User: The target is the ferrous iron transporter FeoA-like domain-containing protein from Chloroflexota.

Target sequence: MKQESTSPSNTLPLSLTPQGETVLIEQIRGGKKMRQRLMDLGLNQGARIRIIKNEMPGPLIIAVKKDGRLALGRGMSQKIMVTLVREDNPSGEK

Starting nanobody, numbered sequentially: QVQLQESGGGLVQPGGSLRLSCAASGTTRILILMGWYRQAPGKERELVASIRKPTMTYYAESVEGRFTISRDNVKNTLYLQMNSLKPEDTAMYYCRDFMTYSWGQGTQVTVSS

The two are predicted to dock like this:
Amino acid sequence: MKQESTSPSNTLPLSLTPQGETVLIEQIRGGKKMRQRLMDLGLNQGARIRIIKNEMPGPLIIAVKKDGRLALGRGMSQKIMVTLVREDNPSGEK
Amino acid sequence: QVQLQESGGGLVQPGGSLRLSCAASGTTRILILMGWYRQAPGKERELVASIRKPTMTYYAESVEGRFTISRDNVKNTLYLQMNSLKPEDTAMYYCRDFMTYSWGQGTQVTVSS
């Protein structure tokens, strides 16, 4: 069984992720205040989140854990690096 | 299977420009989330730029202001316009489709006097 690598070559900015996708937070690029603010919201390295709305203009809307929804600004979301979680995709469509 | 083929690399002097192309084949669908990576000898592959729709782009700090990513949906082709090239931009440049995890074969960019 091979495990998916979380190397930099598999990451993309959260701000670009399509609606309906689930992602894993790999890295937060920003200063200490930004990282602490994101951690306070439950957006730490290793967190799984789902993209609810990602339309321009306007904030990114995500779901954290079970029922937490958050609005993130575009500047912040461009500094959160994620990988798409697509293994074990039972639908295989979309 | 999606197949990606890069072109447009070459040897250029510092300050010069190149335009990379990535032609996609093996699908009739518009590839909605694509990017360019680069890998210098002995280093890990790094994300340079990515795009979803013309208004949703990302650039690495080292290239912002000098590189422009774009896409022609009619030709199903991804572009990277590289201006003000520096020796540190020397690398193999790869096209990636994030949704299918597909890579191109790469095109070499060499910036030297």
């Amino acid at each position: 069984m091979k495990q998916e690598s979380t190397s930099p070559s598999n990451t993309l900015p959260l701000s670009l992720t399509p609606q309906g996708e689930t992602v894993l937070i790999e890295q937060i690029r920003g200063g200490k205040k930004m990282r602490q603010r994101l951690m306070d919201l439950g957006l730490n390295q290793g967190a799984r989140i789902r993209i609810i709305k990602n339309e321009m203009p306007g904030p990114l809307i995500i779901a954290v854990k079970k029922d937490g929804r958050l609005a993130l600004g575009r500047g912040m979301s461009q500094k959160i690096m994620v990988t798409l979680v697509r293994e074990d995709n039972p639908s295989g469509e979309k | 299977q999606v197949q990606l083929q890069e072109s447009g690399g070459g040897l250029v002097q510092p300050g010069g420009s190149l335009r990379l192309s990535c032609a996609a084949s093996g699908t009739t669908r518009i590839l909605i989330l694509m990017g360019w990576y680069r890998q210098a000898p002995g280093k890990e592959r790094e994300l340079v730029a990515s795009i979803r729709k013309p208004t949703m782009t990302y650039y690495a700090e080292s290239v912002e202001g000098r590189f422009t990513i774009s896409r022609d949906n009619v030709k199903n082709t991804l572009y990277l316009q590289m201006n003000s090239l520096k020796p540190e931009d020397t690398a193999m440049y790869y096209c990636r489709d994030f949704m299918t995890y597909s890579w191109g074969q790469g095109t070499q960019v060499t910036v030297s006097s």

Reply: All structures and binding outcomes discussed here are computed, not measured.

User: Describe how a nanobody with Arg52 to Lys and Tyr101 to Asn binds compared with the starting design.

Reply: It is predicted to bind far more weakly. In the starting design, Arg52 in CDR2 hydrogen-bonds to the backbone of target Leu16 and Asn54 and rests against Pro18. Tyr101 in CDR3 hydrogen-bonds to the backbone of target Leu84 and lies against Arg86. The mutant has no reliable placement, and either substitution could be responsible.

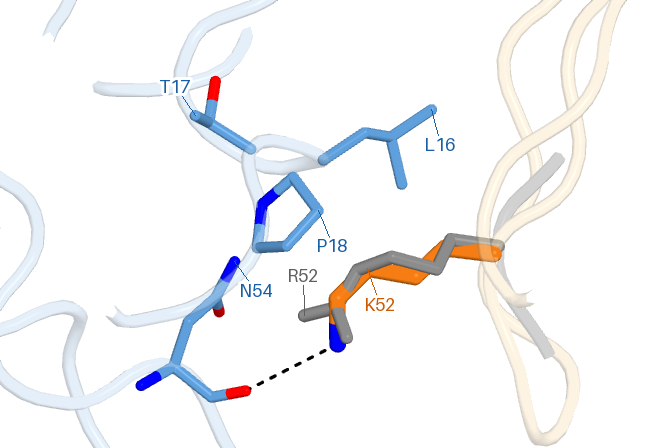
Arg52 to Lys near target Leu16, Pro18 and Asn54, with the old side chain gray, the new one orange and target residues blue. Dashes in these pictures mark polar contacts in a single prediction; the discussion ignores those that don't recur across predictions.

User: How does Tyr101 to Glu affect recognition of the target?

Reply: Predicted recognition improves, and this mutant becomes the current lead. Glu101 gives up the tyrosine's hydrogen bond to target Leu84 and only grazes Arg86. A negative charge may suit the neighbourhood of that arginine, but the contacts do not really explain the gain.

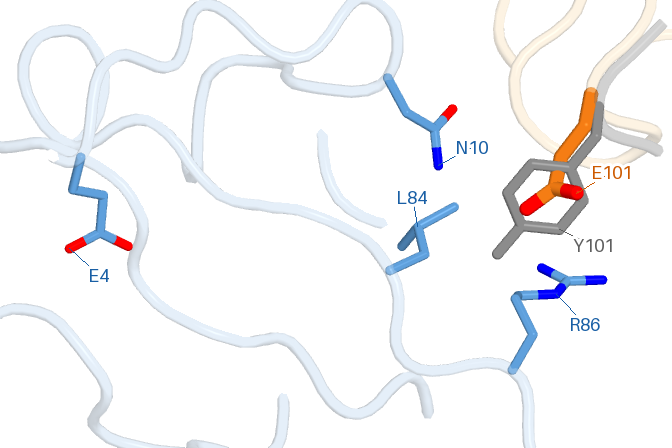
Tyr101 to Glu near target Glu4, Leu84 and Arg86.

User: Can Arg52 to Ser be regarded as beneficial?

Reply: No, it is predicted to be detrimental. In the current lead, Arg52 keeps its earlier contacts and also forms a salt bridge with target Glu55. Serine is short and uncharged, so it probably cannot span these partners, and the mutant's position on the target is uncertain.

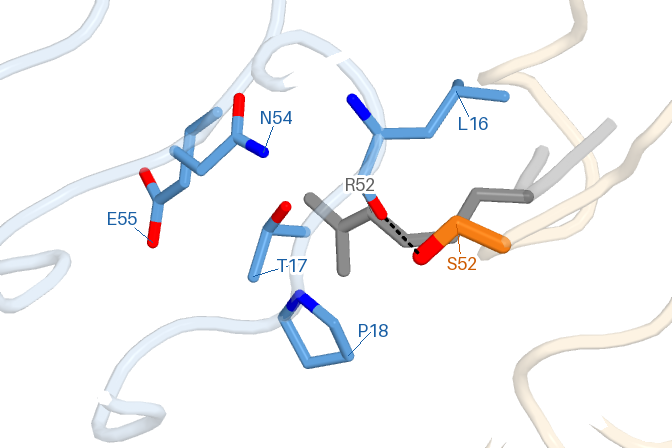
Arg52 to Ser near target Leu16, Pro18, Asn54 and Glu55.

User: Does Tyr58 to Val impair binding?

Reply: Yes, predicted binding is impaired. Tyr58 in CDR2 lies against target Pro13, and aromatic rings often stack well on proline. Valine may be too small to replace that surface, though there is no dependable model of the complex to check.

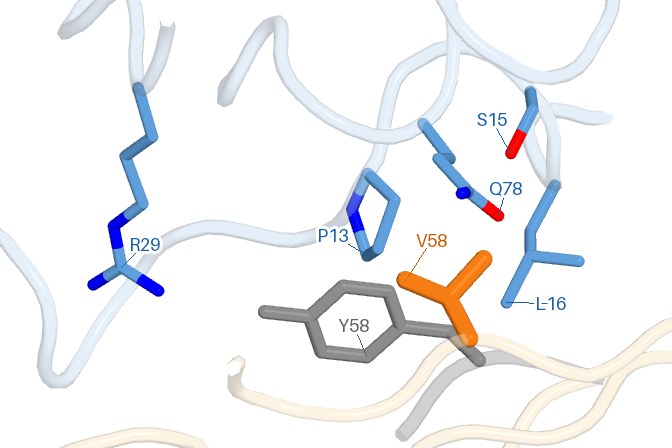
Tyr58 to Val near target Pro13, Arg29 and Gln78.

User: Does Leu33 to Thr push affinity up or down?

Reply: Down, and a long way, according to the prediction. Leu33 in CDR1 nestles against a hydrophobic patch formed by target Leu12, Leu16 and Pro18. Threonine is shorter and brings a hydroxyl, probably a poor match for that patch. No clear binding mode emerges.

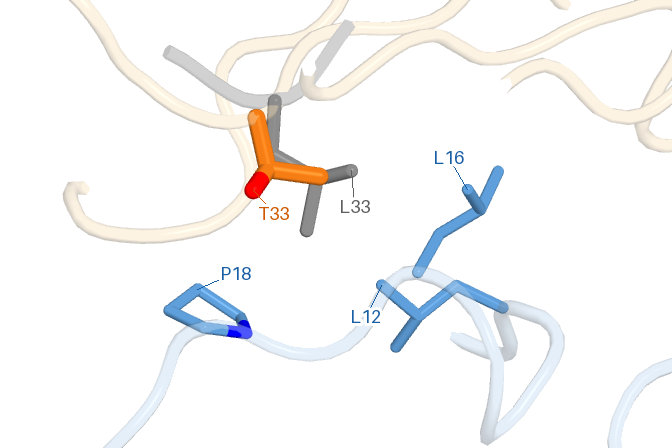
Leu33 to Thr near target Leu12, Leu16 and Pro18.

User: How does Thr57 to Trp together with Tyr58 to Val compare with the current lead?

Reply: The modelled binding is weaker, with no settled pose. In the lead, the backbone of Thr57 in CDR2 hydrogen-bonds to target Gln78, while Tyr58 covers target Pro13. Valine at 58 is already unfavorable alone, so tryptophan offers no rescue, and its own effect remains unclear.

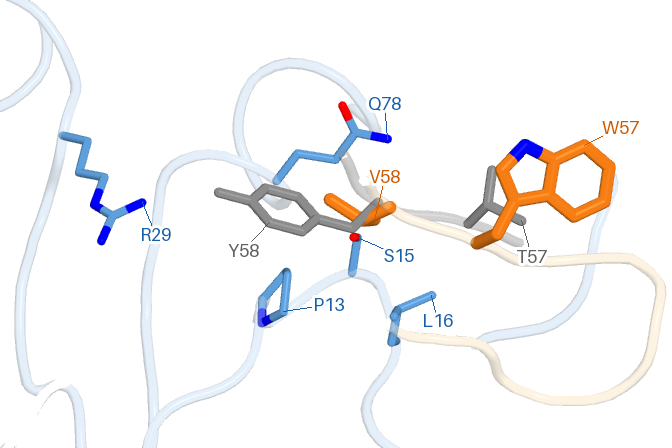
Thr57 to Trp and Tyr58 to Val near target Pro13, Arg29 and Gln78.

User: Help me understand the effect of Leu33 to Pro on recognition.

Reply: Recognition is expected to suffer badly, and the mutant cannot be placed with confidence. Proline is nonpolar, but it lacks leucine's reach toward target Leu12, Leu16 and Pro18. It also constrains the backbone and could distort CDR1.

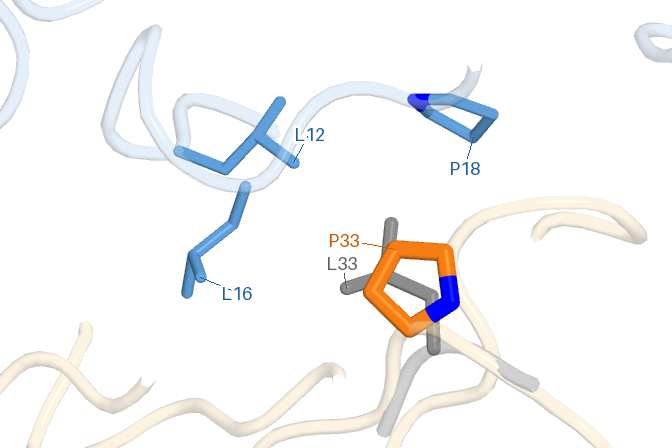
Leu33 to Pro near target Leu12, Leu16 and Pro18.

User: Is combining Arg96 to Leu with Phe98 to Arg beneficial?

Reply: No, the pair is predicted to be highly detrimental. In the lead's CDR3, Arg96 hydrogen-bonds to target Asn10 and Phe98 sits against target Leu12. Leucine's side chain cannot make that bond, and arginine puts a charge where a hydrophobic ring was. Either could explain why no convincing complex appears.

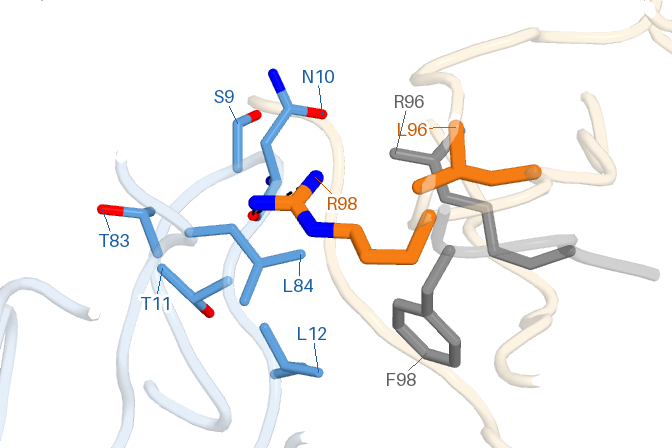
Arg96 to Leu and Phe98 to Arg near target Asn10 and Leu12.

User: Does Glu101 to Asp impair binding?

Reply: Yes, the computed binding weakens. Glu101 only brushes target Arg86, whereas the shorter Asp101 ends up close to target Glu4. Repulsion between those negative charges plausibly outweighs a new contact between binder Met99 and target Leu84.

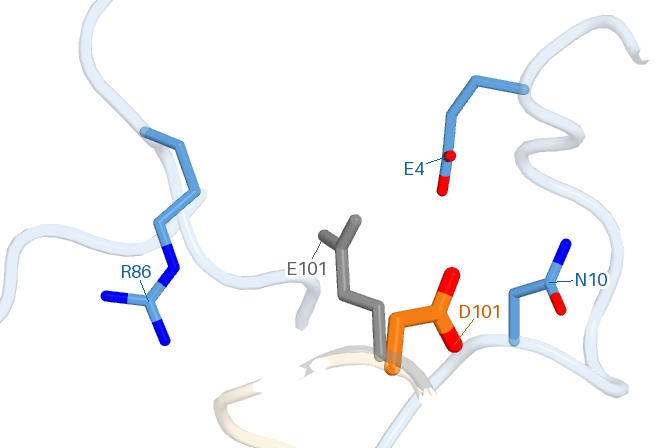
Glu101 to Asp near target Glu4 and Arg86.

User: Which way do Ser50 to Glu and Arg52 to His together move affinity?

Reply: Predicted affinity falls steeply, and no trustworthy pose remains. Ser50 in CDR2 lightly touches target Pro13 and Leu16, nonpolar neighbours that may not welcome glutamate. Histidine is shorter than Arg52 and mostly neutral, so it is unlikely to keep the salt bridge with target Glu55. The two effects cannot be separated.

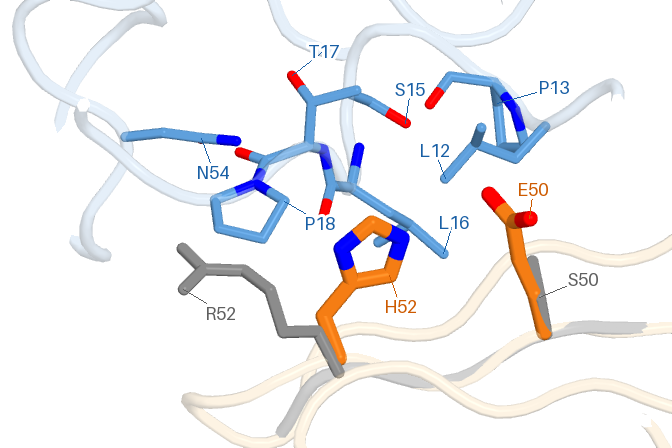
Ser50 to Glu and Arg52 to His near target Pro13, Leu16, Pro18 and Asn54, with the mutant overlaid on the earlier pose.

User: Describe how the Ser50 to Lys mutant binds relative to the current lead.

Reply: It is expected to bind much more weakly, with its placement unresolved. Although serine hardly touches target Pro13 and Leu16, its small size may matter. A long, charged lysine could crowd that part of the interface.

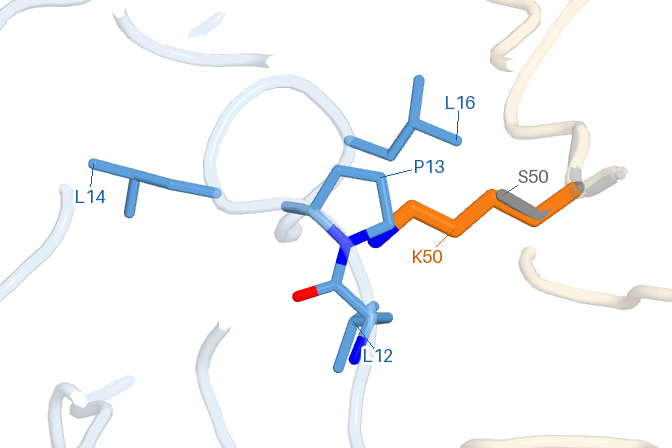
Ser50 to Lys near target Pro13 and Leu16, with the mutant overlaid on the earlier pose.

User: What does Met99 to Arg do to recognition?

Reply: Recognition suffers in the prediction. Met99 in CDR3 hydrogen-bonds to target Arg86 through its backbone, which arginine could do too in principle. A positive side chain near Arg86 might be repelled, but without a reliable pose that remains a guess.

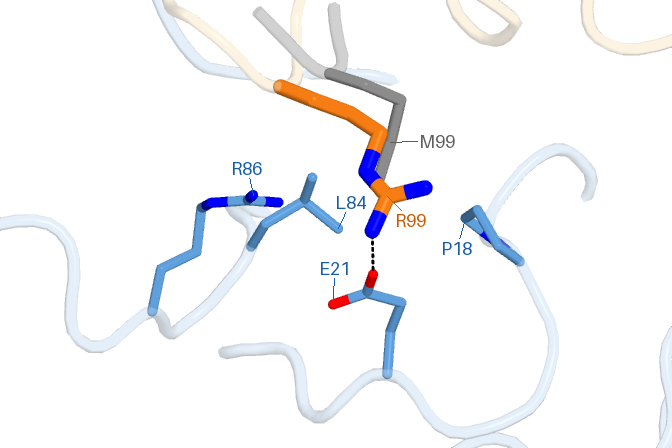
Met99 to Arg near target Glu21, Leu84 and Arg86.

User: Can Arg52 to Lys with Tyr58 to His be considered beneficial?

Reply: No, the model finds it strongly detrimental and gives no firm placement. Lysine keeps the charge but lacks arginine's forked tip, which probably helps connect the backbone of target Leu16 and Asn54 with Glu55. Histidine offers target Pro13 a smaller, more polar ring. Both mutants carrying Lys52 fare very poorly, but each has another substitution that could contribute.

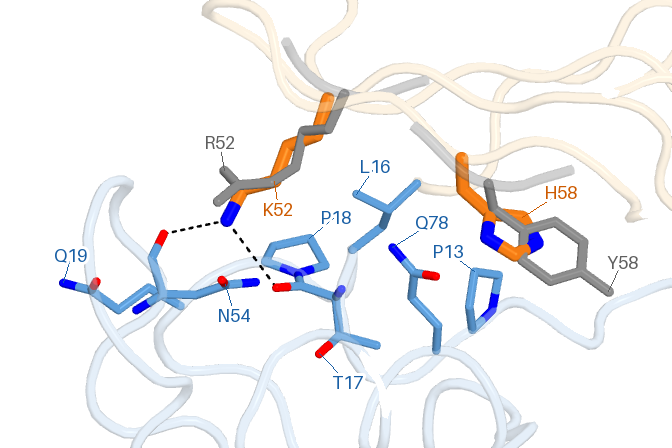
Arg52 to Lys and Tyr58 to His near target Pro13, Leu16, Pro18 and Asn54.

User: Does Leu33 to Gly impair binding?

Reply: Yes, predicted binding is severely impaired, with no well-defined complex. Glycine has no side chain to set against target Leu12, Leu16 and Pro18. Together with threonine and proline, it suggests that this position needs hydrophobic bulk.

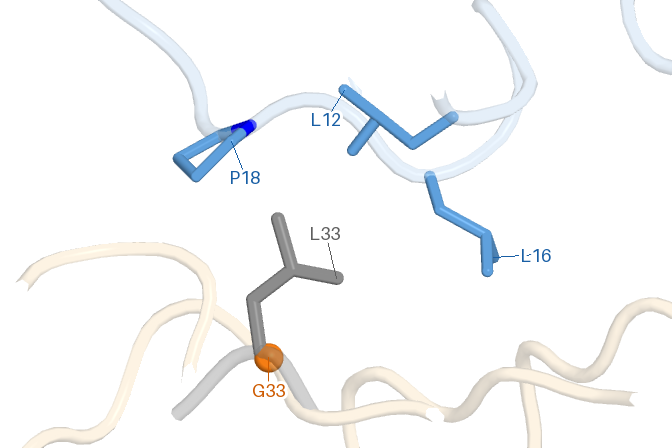
Leu33 to Gly near target Leu12, Leu16 and Pro18, with the mutant overlaid on the earlier pose.

User: Do Ile32 to Thr and Phe98 to Tyr together push affinity up or down?

Reply: Up, by the prediction, so both join Glu101 in the current lead. Ile32 in CDR1 rests on target Pro18, whereas Thr32 makes no lasting contact with the target. Tyr98 keeps an aromatic ring against target Leu12, as phenylalanine does. These contacts leave the gain unexplained, and neither substitution can take the credit alone.

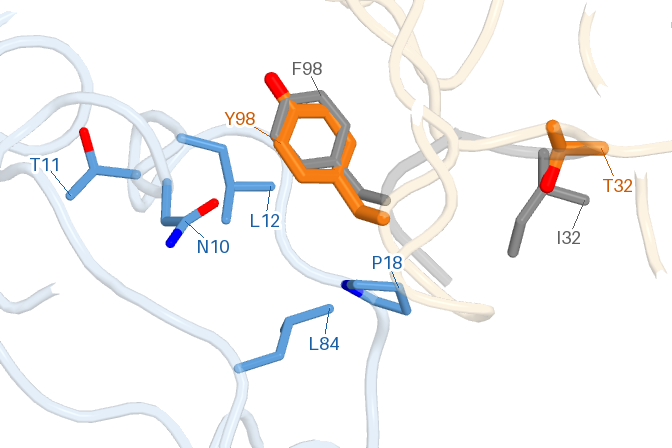
Ile32 to Thr and Phe98 to Tyr near target Leu12 and Pro18.

User: How does the Arg52 to Asn mutant compare with the current lead?

Reply: Its computed binding is weaker. Asn52 touches target Leu16 and keeps the hydrogen bond to its backbone, but loses the contacts with Pro18, Asn54 and Glu55. Binder Tyr58 gains contact with target Leu16, and binder Glu101 with target Arg86, without making up the difference. Arginine's length and charge both seem useful here.

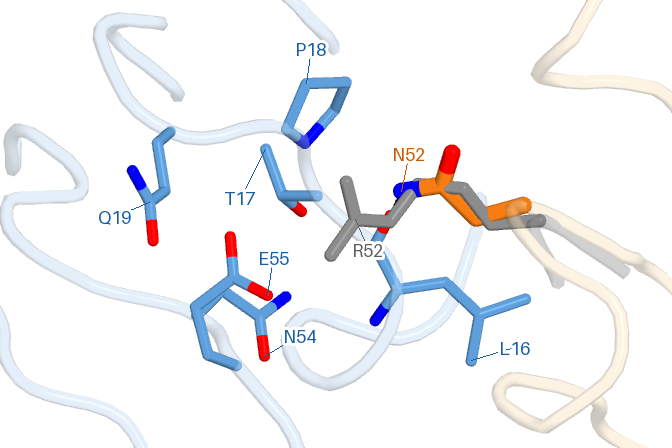
Arg52 to Asn near target Leu16, Pro18, Asn54 and Glu55.

User: What effect do Ser50 to Arg and Tyr98 to Glu have on recognition?

Reply: Predicted recognition suffers greatly, and the nanobody shifts to a different pose. Arg50 leaves serine's place near target Pro13 and Leu16, touching target Leu24 and Thr83 and forming a salt bridge with Glu26. Glu98 abandons target Leu12 for Leu24, and its backbone hydrogen-bonds to target Arg48. These new contacts may simply reflect that the original fit is spoiled, by either substitution or both.

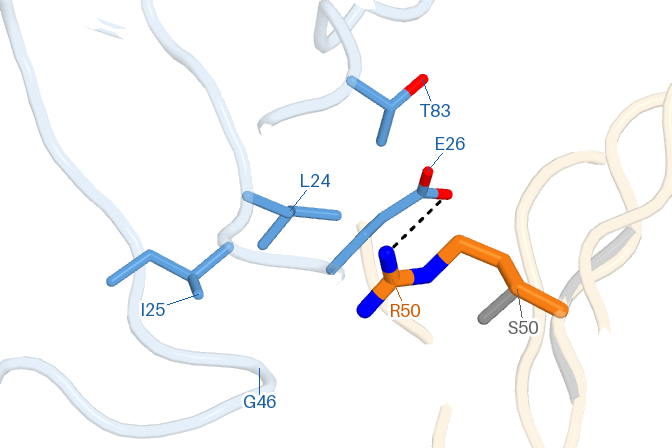
Ser50 to Arg near target Leu24, Glu26 and Thr83, with the old binder overlaid on the new pose.

User: Is Leu33 to Val beneficial for engaging the target?

Reply: No, it is modelled as detrimental. Val33 still meets target Leu12 and Pro18 but no longer reaches Leu16, and a hydrogen bond gained between binder Arg96 and target Asn10 does not compensate. The setback is milder than with threonine, proline or glycine, which suggests that a branched hydrocarbon suits the patch and leucine's extra length completes the fit.

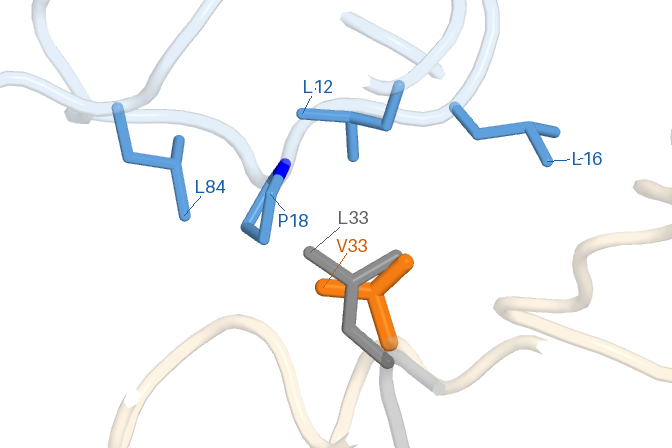
Leu33 to Val near target Leu12, Leu16 and Pro18.

User: Does Arg96 to Tyr impair binding?

Reply: No, it improves predicted binding and becomes the current lead. Arg96 only skims target Asn10 in the previous lead, while Tyr96 both lies against it and hydrogen-bonds to it. Framework Tyr37 of the binder also gains a hydrogen bond to that residue's backbone. The firmer hold on this target loop seems to outweigh losing the backbone bond from binder Met99 to target Arg86.

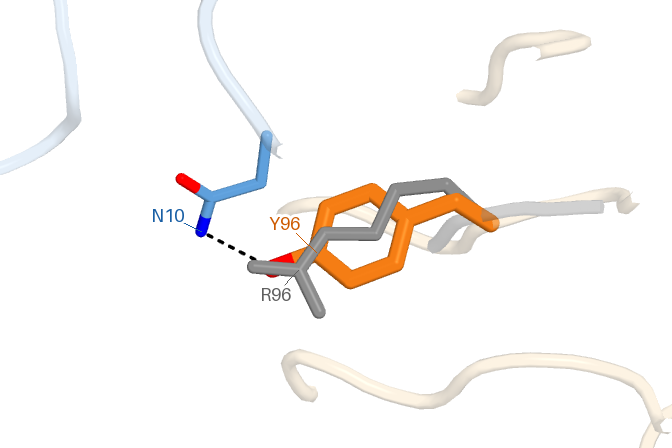
Arg96 to Tyr beside target Asn10.

User: Which design is best overall?

Reply: The one carrying Ile32 to Thr, Arg96 to Tyr, Phe98 to Tyr and Tyr101 to Glu. It is predicted to bind far better than the starting nanobody, although confidence in its interface is only moderate.

Its sequence: QVQLQESGGGLVQPGGSLRLSCAASGTTRILTLMGWYRQAPGKERELVASIRKPTMTYYAESVEGRFTISRDNVKNTLYLQMNSLKPEDTAMYYCYDYMTESWGQGTQVTVSS

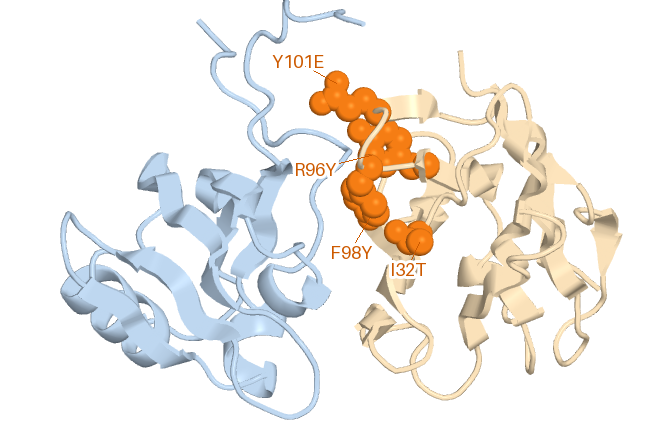
The final complex, with the target pale blue, the binder pale orange and side chains that differ from the start as orange spheres.

User: What does this target want from a binder?

Reply: The predictions favor hydrophobic cover for target Leu12 and Pro18, with leucine at binder position 33 and an aromatic ring at 98. They favor arginine at 52, reaching the backbone of target Asn54 and pairing with Glu55, which binder Lys53 also engages in the final design. Tyrosine suits position 58, where it covers target Pro13 and, in the final design, hydrogen-bonds to Arg29. The target loop from Ser9 to Thr11 is held by binder Tyr96 and framework Tyr37, Arg45 and Trp103, with the tyrosines supplying hydrogen bonds. At 101, glutamate is preferred to tyrosine or aspartate, despite making little contact.

The predictions argue against shrinking binder positions 33, 52 or 58, replacing the small Ser50 with a long charged residue, or putting arginine at 99. Charge at 98 also looks risky, though it appears only alongside other substitutions.